Designing a minibinder against a Bacteroidota/Chlorobiota phosphoesterase

The surface covered by the binder runs along the exposed edge of a beta strand and onto a neighbouring helix, mixing aromatic and leucine side chains with glutamates and lysines. It belongs to the target, a phosphoesterase from the Bacteroidota/Chlorobiota group. The binder is a small protein of 81 residues.

Target sequence: MKKILVLSDTHSFIDDRIIHYASKVDFVIHAGDIGNFEVVKKLKSVSKLYYVYGNIDGNEVRSECNEFELLKIDKIKILLTHISGKKPYYNKKIISKIQLYKPDVLISGHSHILKIEFDKKNNLLFINPGAAGKHGFHKKRTMISFNIDNGKLSKMEVIELGNRAKLSNSIG

Starting binder sequence: GIEEYKRRLADLELLNESEIEARGRRYASLVYRAEDEETGEERRLIAHFPDDEIVRAALRPAEPGEDPEELARRSLERYLD

The predicted pose of the binder on its target:
Amino acid sequence: MKKILVLSDTHSFIDDRIIHYASKVDFVIHAGDIGNFEVVKKLKSVSKLYYVYGNIDGNEVRSECNEFELLKIDKIKILLTHISGKKPYYNKKIISKIQLYKPDVLISGHSHILKIEFDKKNNLLFINPGAAGKHGFHKKRTMISFNIDNGKLSKMEVIELGNRAKLSNSIG
Amino acid sequence: GIEEYKRRLADLELLNESEIEARGRRYASLVYRAEDEETGEERRLIAHFPDDEIVRAALRPAEPGEDPEELARRSLERYLD
């Protein structure tokens, strides 16, 4: 069994809540727009990290990671990229990779829109974890976690970073 | 499998094909010359096969003077760590 945390679009922001969840999983997957390389350093200090760069990422981040990743974790193939286009009509370069690799899961970021939906046209689970950073007002900060066990996904959960305040110090 | 993968990528230049032993397992590893579809900038496409099924592929910018075999080795080690 492998425990997975998925986040995206930190835009240079990372706090103790993100680190808390990251420290409890086997893999952290970051779908790009990382921002400051310090985000990478902090995540790597507590978990194994796979990440891709996004459109705002500078040379320090880009030199350490890839434009896309295909990863096989316990029989599940995950295609990771920052910009995919809109399900199920992804951009051309992503469609070609879907046809070549036939992934079970496509993970992307960029839109900051939390989405977990099965894509019948391409026979894959589409995941956007939403944004984990503070970029933009009016948006909830989110991440996604799930398990991979014997080639099956289980315990898919949305983690809301704004209102899990039961972990904060109480008065009294 | 790896032979079908190579057939689908026959139009790309194969820069390196090697067998890399890591963690007691042998991996067929491929490095191709590729291009960014929007900018034309040179890329490297890297893939690893332990037993005819792919376990990793990645696309990244090409760097001056890089050795494709060493690139494949570092890519595999990063996946396994």

All structures and binding effects described here are computed, and only experiments could confirm them. Each variant is made from the incumbent, meaning the best design so far, and is compared with it. Changes are always in the binder, and target residues are identified as such.

Q: What is the effect of threonine in place of Arg56, on the binder's fourth strand?

A: Predicted binding is greatly improved. Arg56 forms a salt bridge with target Glu69, whereas threonine hydrogen bonds to the backbone of target Leu70. The fourth strand pairs with the target's strand edge, so a short polar side chain that favors strands may suit this spot better than a long, flexible one. The variant becomes the incumbent, and Thr56 is carried forward.

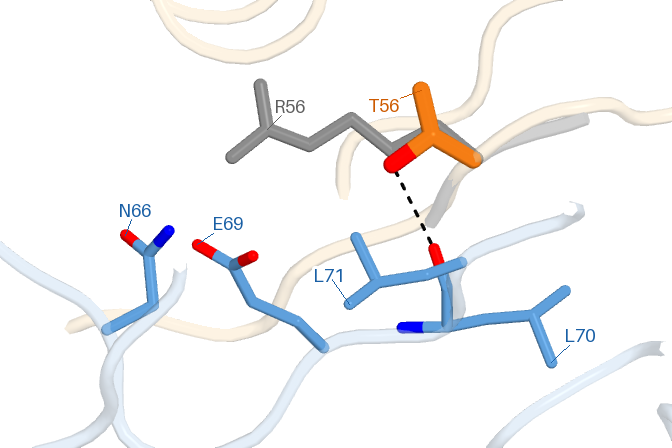
Threonine (orange) in place of Arg56 (gray), with target Asn66, Glu69, Leu70 and Leu71 in blue. Throughout, dashed lines are the polar contacts of just the one model drawn; only those that persist from model to model count as bonds in the text.

Q: How does serine in place of Arg43, on the third strand, fare?

A: The modelled interaction gets weaker. Arginine pairs with target Glu67, while serine makes no lasting contact. Elsewhere, binder Asp36 trades its salt bridge with target Lys93 for one with target Arg62, and several hydrogen bonds rearrange. The new contacts apparently do not make up for those lost, and Arg43 stays.

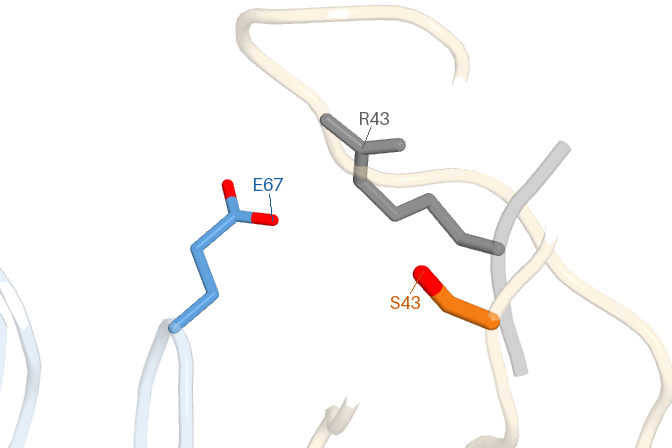
Serine in place of Arg43, shown with target Glu67.

Q: What happens with aspartate in place of Ile54, in the loop before the fourth strand?

A: Predicted binding is sharply reduced. Isoleucine rests against target Leu70 and Tyr101, and aspartate leaves them for a salt bridge with target Lys72. The backbone hydrogen bond between binder Val55 and that lysine disappears, as do hydrogen bonds from binder Thr56 and Tyr79. A charge pair seems a poor exchange for hydrophobic cover and intact strand pairing.

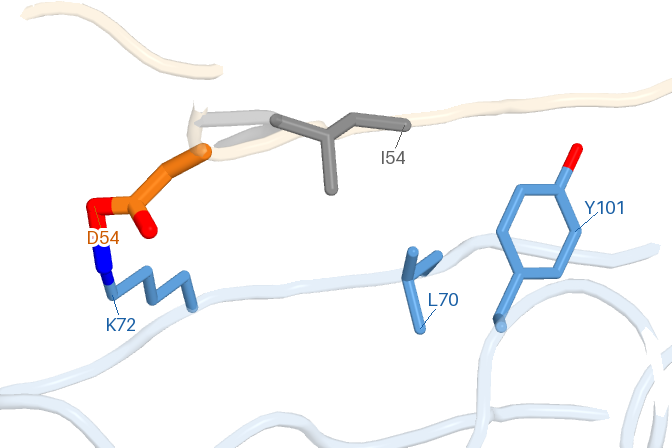
Aspartate in place of Ile54, with target Leu70, Lys72 and Tyr101.

Q: What about threonine in place of Pro61, on the fourth strand, together with glutamate in place of Asp81, at the C-terminus?

A: The pair is predicted to be harmful. Proline lies against target Tyr53, a contact that threonine gives up. Asp81 only grazes target Lys48, while Glu81 hydrogen bonds to it through its backbone. Binder Arg60 also exchanges its bonds to target Cys65 and Asn66 for one to target Ser63. Neither change can be blamed separately.

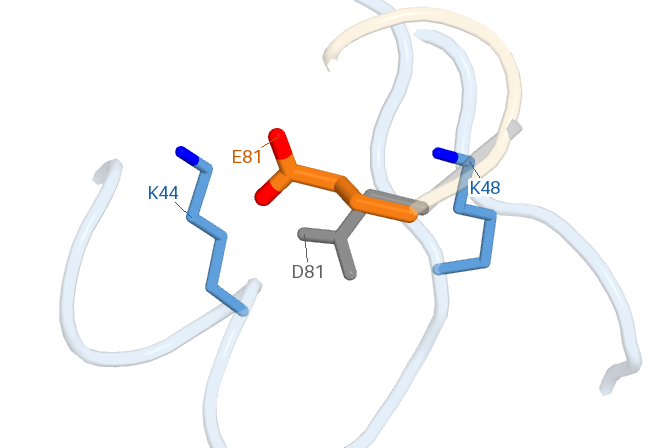
Glutamate in place of Asp81, with target Lys44 and Lys48.

Q: What follows from glutamine in place of Glu37, in a loop, plus phenylalanine in place of Arg43?

A: This variant is far inferior by the score. In the incumbent, Glu37 leans on target Lys93 and Arg43 pairs with target Glu67. The variant cannot be placed reliably on the target, so its contacts are unknown. Removing two charges that complement the surface is a plausible cause.

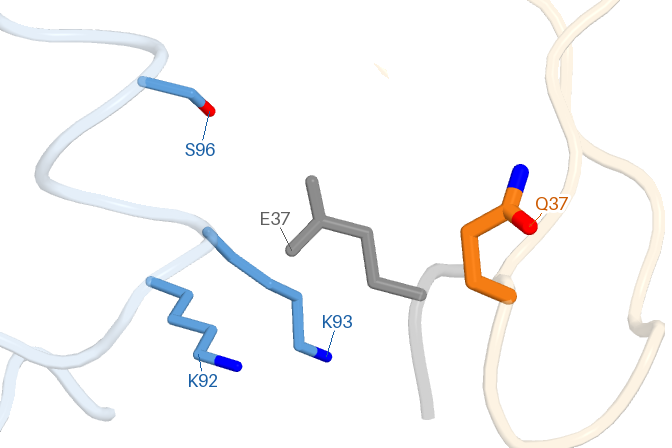
Glutamine in place of Glu37, overlaid on the incumbent's pose, with target Lys92, Lys93 and Ser96.

Q: How does the design respond to phenylalanine in place of Leu45, on the third strand?

A: The modelled interaction gets much weaker. Leucine sits against target Phe68, but with phenylalanine no dependable binding arrangement emerges. Both side chains are hydrophobic, which suggests that the larger, rigid ring does not fit the available space.

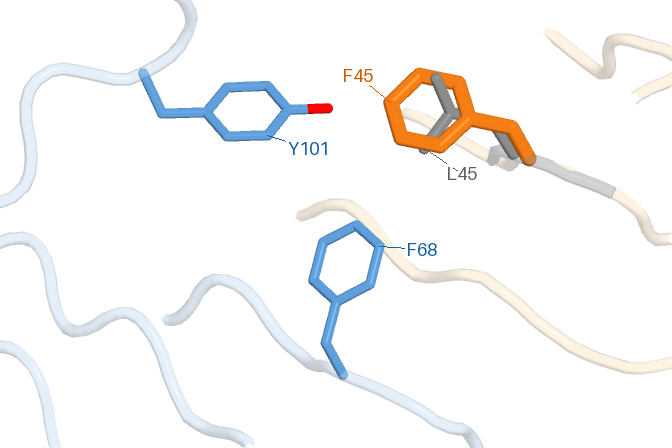
Phenylalanine in place of Leu45, with target Phe68 and Tyr101.

Q: What comes of arginine in place of Glu53, in a loop, combined with glutamate in place of Arg60, on the fourth strand?

A: Predicted binding is greatly reduced. Glu53 only brushes target Lys72, whereas Arg60 hydrogen bonds to target Asn66 and the backbone of target Cys65. The variant's position on the target is uncertain. Either reversal could bring like charges together, the arginine near target Lys72 or the glutamate near target Glu67, but their effects cannot be separated.

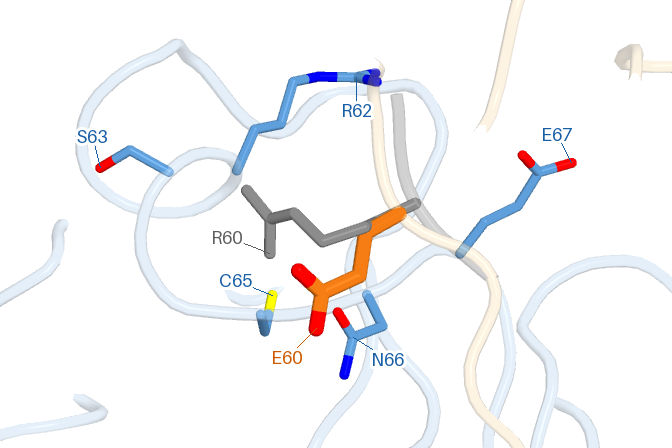
Glutamate in place of Arg60, overlaid on the incumbent's pose, with target Arg62, Cys65, Asn66 and Glu67.

Q: What is the result of phenylalanine in place of Tyr5, on the first helix, with tyrosine in place of Thr56?

A: Together they are predicted to be very harmful. Phe5 still touches target Leu100 and Tyr101 but lacks the hydroxyl that bonds to the latter. Tyr56 gives up the bond to the backbone of target Leu70, instead bonding to target Asn66 and Glu69 and lying against target Leu71, which binder Tyr79 no longer touches. The missing hydroxyl, the added bulk or both may be responsible.

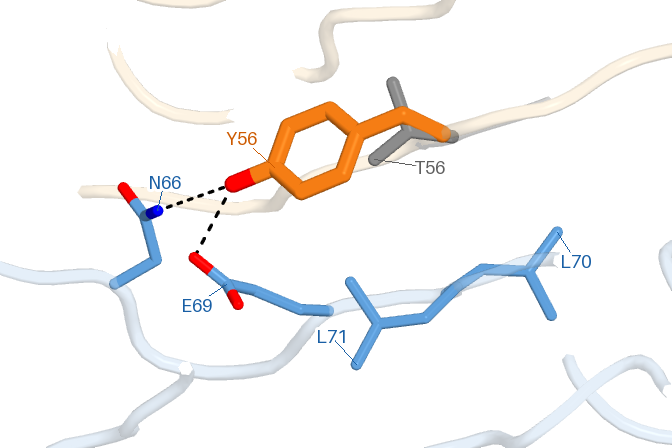
Tyrosine in place of Thr56, with target Asn66, Glu69, Leu70 and Leu71.

Q: How do isoleucine in place of Leu59 and valine in place of Arg60, neighbours on the fourth strand, fare together?

A: By the score, the result is far inferior. Leu59 pairs its backbone with target Glu67 and Phe68 and rests on the latter, while Arg60 bonds to target Cys65 and Asn66. The variant yields no trustworthy complex. Although both new residues generally favor strands, valine cannot supply arginine's side-chain hydrogen bonds, which may be part of the cost.

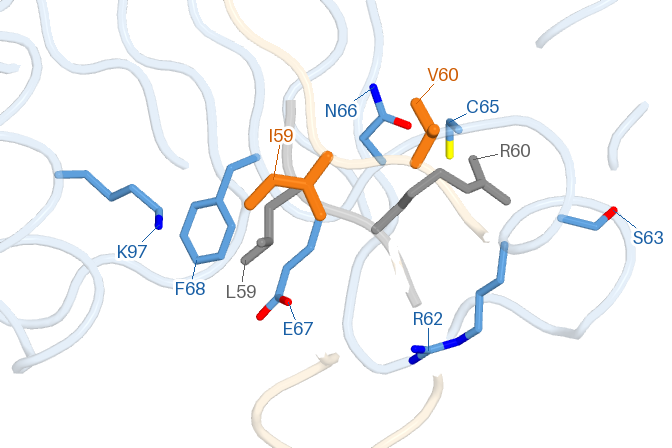
Isoleucine in place of Leu59 and valine in place of Arg60, with target Cys65, Asn66, Glu67, Phe68 and Lys97.

Q: What does leucine in place of Ile54 do?

A: It reduces predicted binding. Both isomers contact target Leu70 and Tyr101, so the contacts do not explain the difference. The loss is smaller than with aspartate, consistent with a site that prefers a hydrophobic residue.

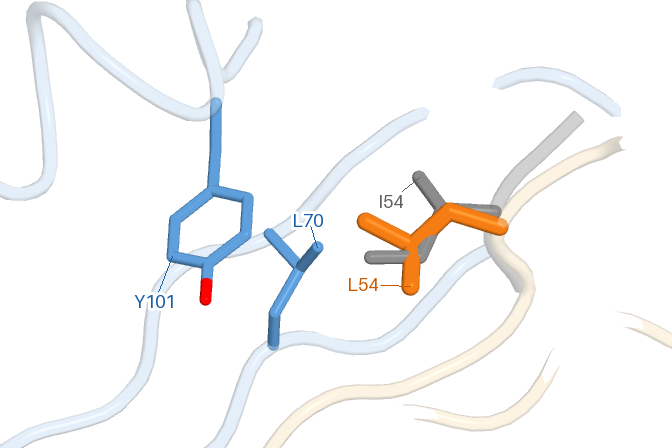
Leucine in place of Ile54, with target Leu70 and Tyr101.

Q: What happens with methionine in place of Arg43?

A: The modelled interaction becomes far weaker. Methionine is long but uncharged, so it cannot keep the salt bridge with target Glu67, and the binder's placement becomes unreliable. Length alone appears insufficient here, though it is unclear why methionine does worse than serine.

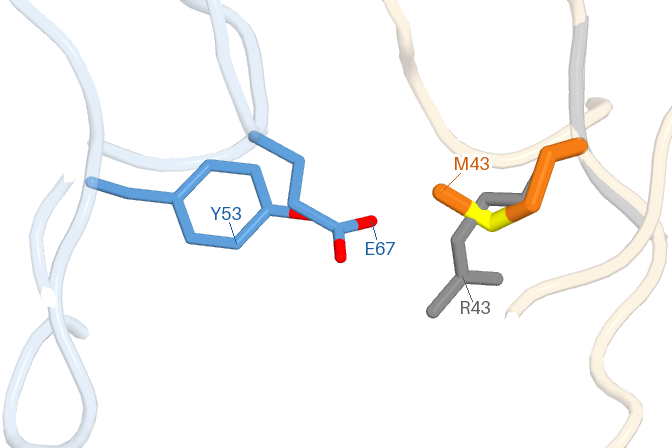
Methionine in place of Arg43, overlaid on the incumbent's pose, with target Tyr53 and Glu67.

Q: What is the effect of isoleucine in place of Tyr5?

A: The change is predicted to be very harmful. Tyrosine lies against target Leu100 and Tyr101 and hydrogen bonds to the latter. The variant's structure is too uncertain to show its contacts, but isoleucine has neither the ring nor the hydroxyl and probably holds this target helix less well.

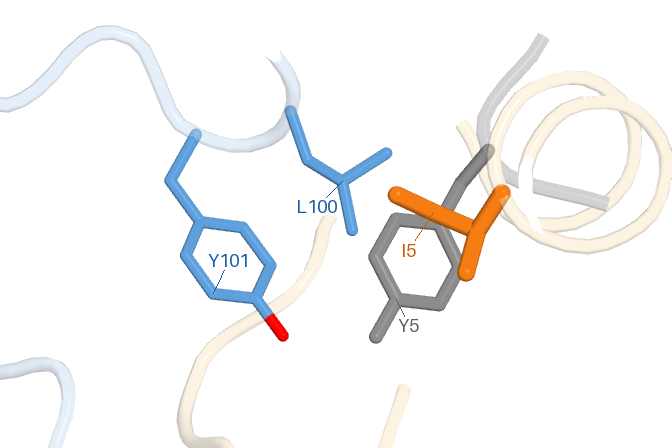
Isoleucine in place of Tyr5, with target Leu100 and Tyr101.

Q: How about valine in place of Ala58, midway along the fourth strand?

A: Predicted binding is strongly reduced. Alanine tucks against target Asn66, and with valine the binder finds no convincing position. Its neighbours on both sides make backbone bonds to the target, so two extra methyl groups may crowd a closely paired stretch.

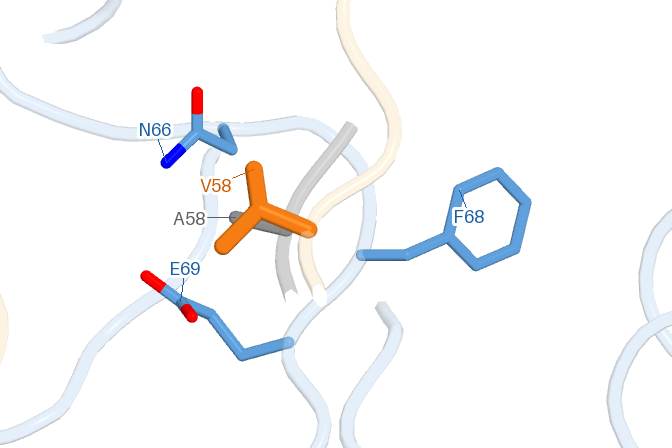
Valine in place of Ala58, with target Asn66, Phe68 and Glu69.

Q: What follows from methionine in place of Pro61?

A: This design is much inferior by the score. Proline sits against target Tyr53, whereas methionine only skims it and target Arg62. Binder Arg60 shifts its hydrogen bond from the backbone of target Cys65 to that of target Ser63, as it does in the variant containing Thr61. Proline's rigid ring may help to position its neighbour.

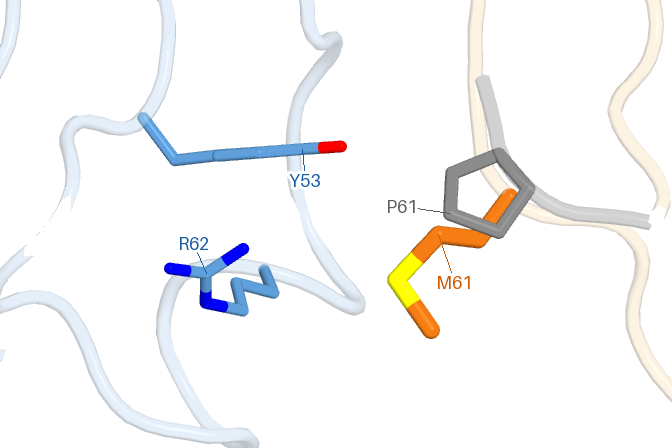
Methionine in place of Pro61, with target Tyr53 and Arg62.

Q: What does methionine in place of Arg8, on the first helix, do?

A: It makes the modelled interaction much weaker. Methionine preserves the contact with target Leu100 but loses arginine's hydrogen bond to the backbone of target Gln99. This suggests that the polar tip matters and that hydrophobic contact alone is not enough.

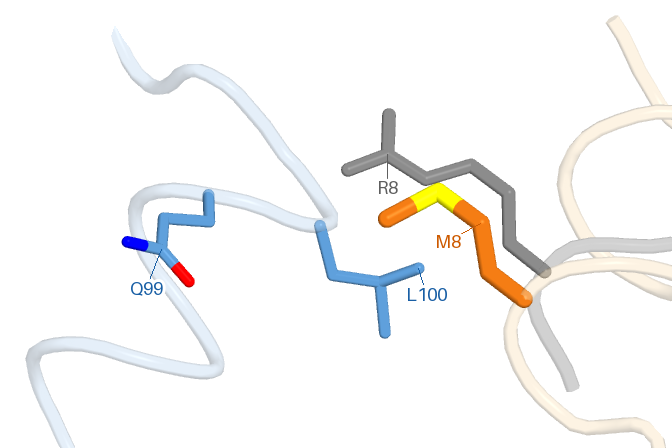
Methionine in place of Arg8, with target Gln99 and Leu100.

Q: How does glutamine in place of Ser75, on the second helix, fare?

A: Predicted binding is improved. Serine has no consistent contact with the target, while the longer glutamine just reaches target Asn66. The extra reach may help, although so light a contact does not fully explain the gain. This variant, with Thr56 and Gln75, becomes the incumbent.

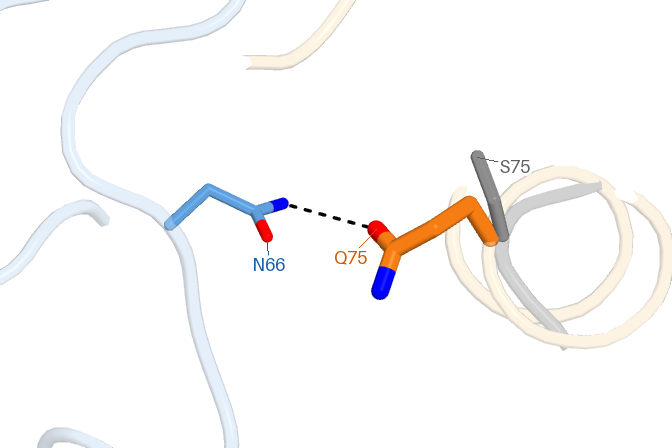
Glutamine in place of Ser75, with target Asn66.

Q: What is the result of glutamate in place of Arg43?

A: The reversal is predicted to be harmful. Glutamate gains a salt bridge with target Lys93 but puts a negative charge beside target Glu67, arginine's former partner. Binder Leu45 also loses touch with target Phe68, though binder Ala57 and Leu59 gain contacts. Every replacement tried here gives up the pairing with target Glu67, which suggests that it is valuable. Arg43 stays.

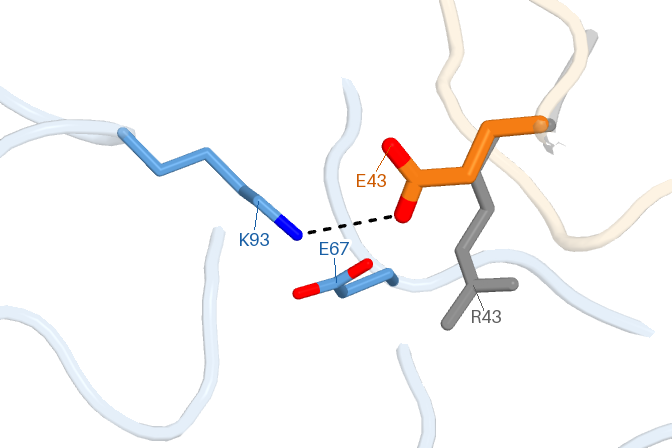
Glutamate in place of Arg43, with target Glu67 and Lys93.

Q: What comes of asparagine in place of Thr56 together with glutamate in place of Leu59?

A: The modelled interaction gets stronger. Asn56 keeps the hydrogen bond to the backbone of target Leu70 and adds one to target Glu69. Glu59 retains leucine's backbone pairing and its contact with target Phe68, and adds a salt bridge with target Lys97. Among other shifts, binder Gln75 now bonds to target Glu69, binder Arg60 swaps its bond to target Asn66 for one to the backbone of target Arg62, and binder Pro61 leaves target Tyr53. Adding polar partners while preserving the strand pairing may explain the gain, but neither change is tested alone. Both enter the incumbent.

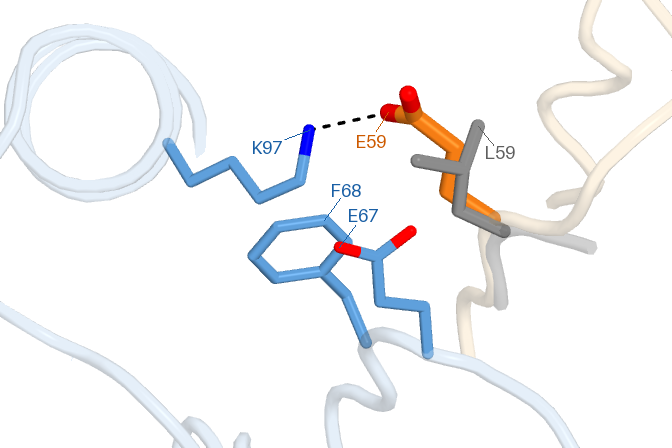
Glutamate in place of Leu59, with target Glu67, Phe68 and Lys97.

The best design overall has asparagine in place of Arg56, glutamate in place of Leu59 and glutamine in place of Ser75. Its predicted binding is greatly improved over the start, and its interface is modelled with confidence.

Final binder sequence: GIEEYKRRLADLELLNESEIEARGRRYASLVYRAEDEETGEERRLIAHFPDDEIVNAAERPAEPGEDPEELARRQLERYLD

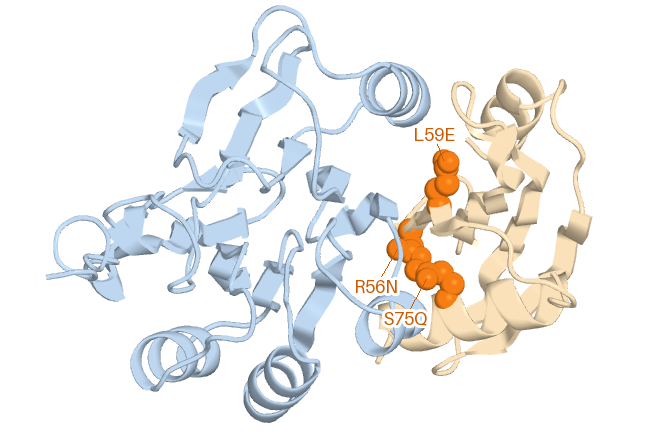
The final complex, with the target in pale blue, the binder in pale orange and the side chains that differ from the start as orange spheres.

Against this target, the predictions favor a binder strand whose backbone, at positions 55, 57 and 59, pairs with the target edge from Glu67 to Lys72. Along that strand they favor a short polar residue at 56, alanine at 58, arginine at 60 and proline at 61. Position 59 accepts leucine or, in the company of Asn56, a glutamate that covers target Phe68 and reaches target Lys97.

Around the strand, the favored design covers hydrophobic patches with closely fitting side chains: Ile54 on target Leu70 and Tyr101, Tyr5 on target Leu100 and Tyr101, and Tyr79, which is never varied, on target Tyr50 and Leu71. Its polar supports are Arg8 for the backbone of target Gln99, Arg43 for target Glu67, and Gln75 for target Asn66 and Glu69. The predictions argue against added bulk at binder positions 45 and 58, a negative charge at 54, loss of the tyrosine at 5 or the arginines at 8 and 43, and new salt bridges that come at the expense of backbone pairing.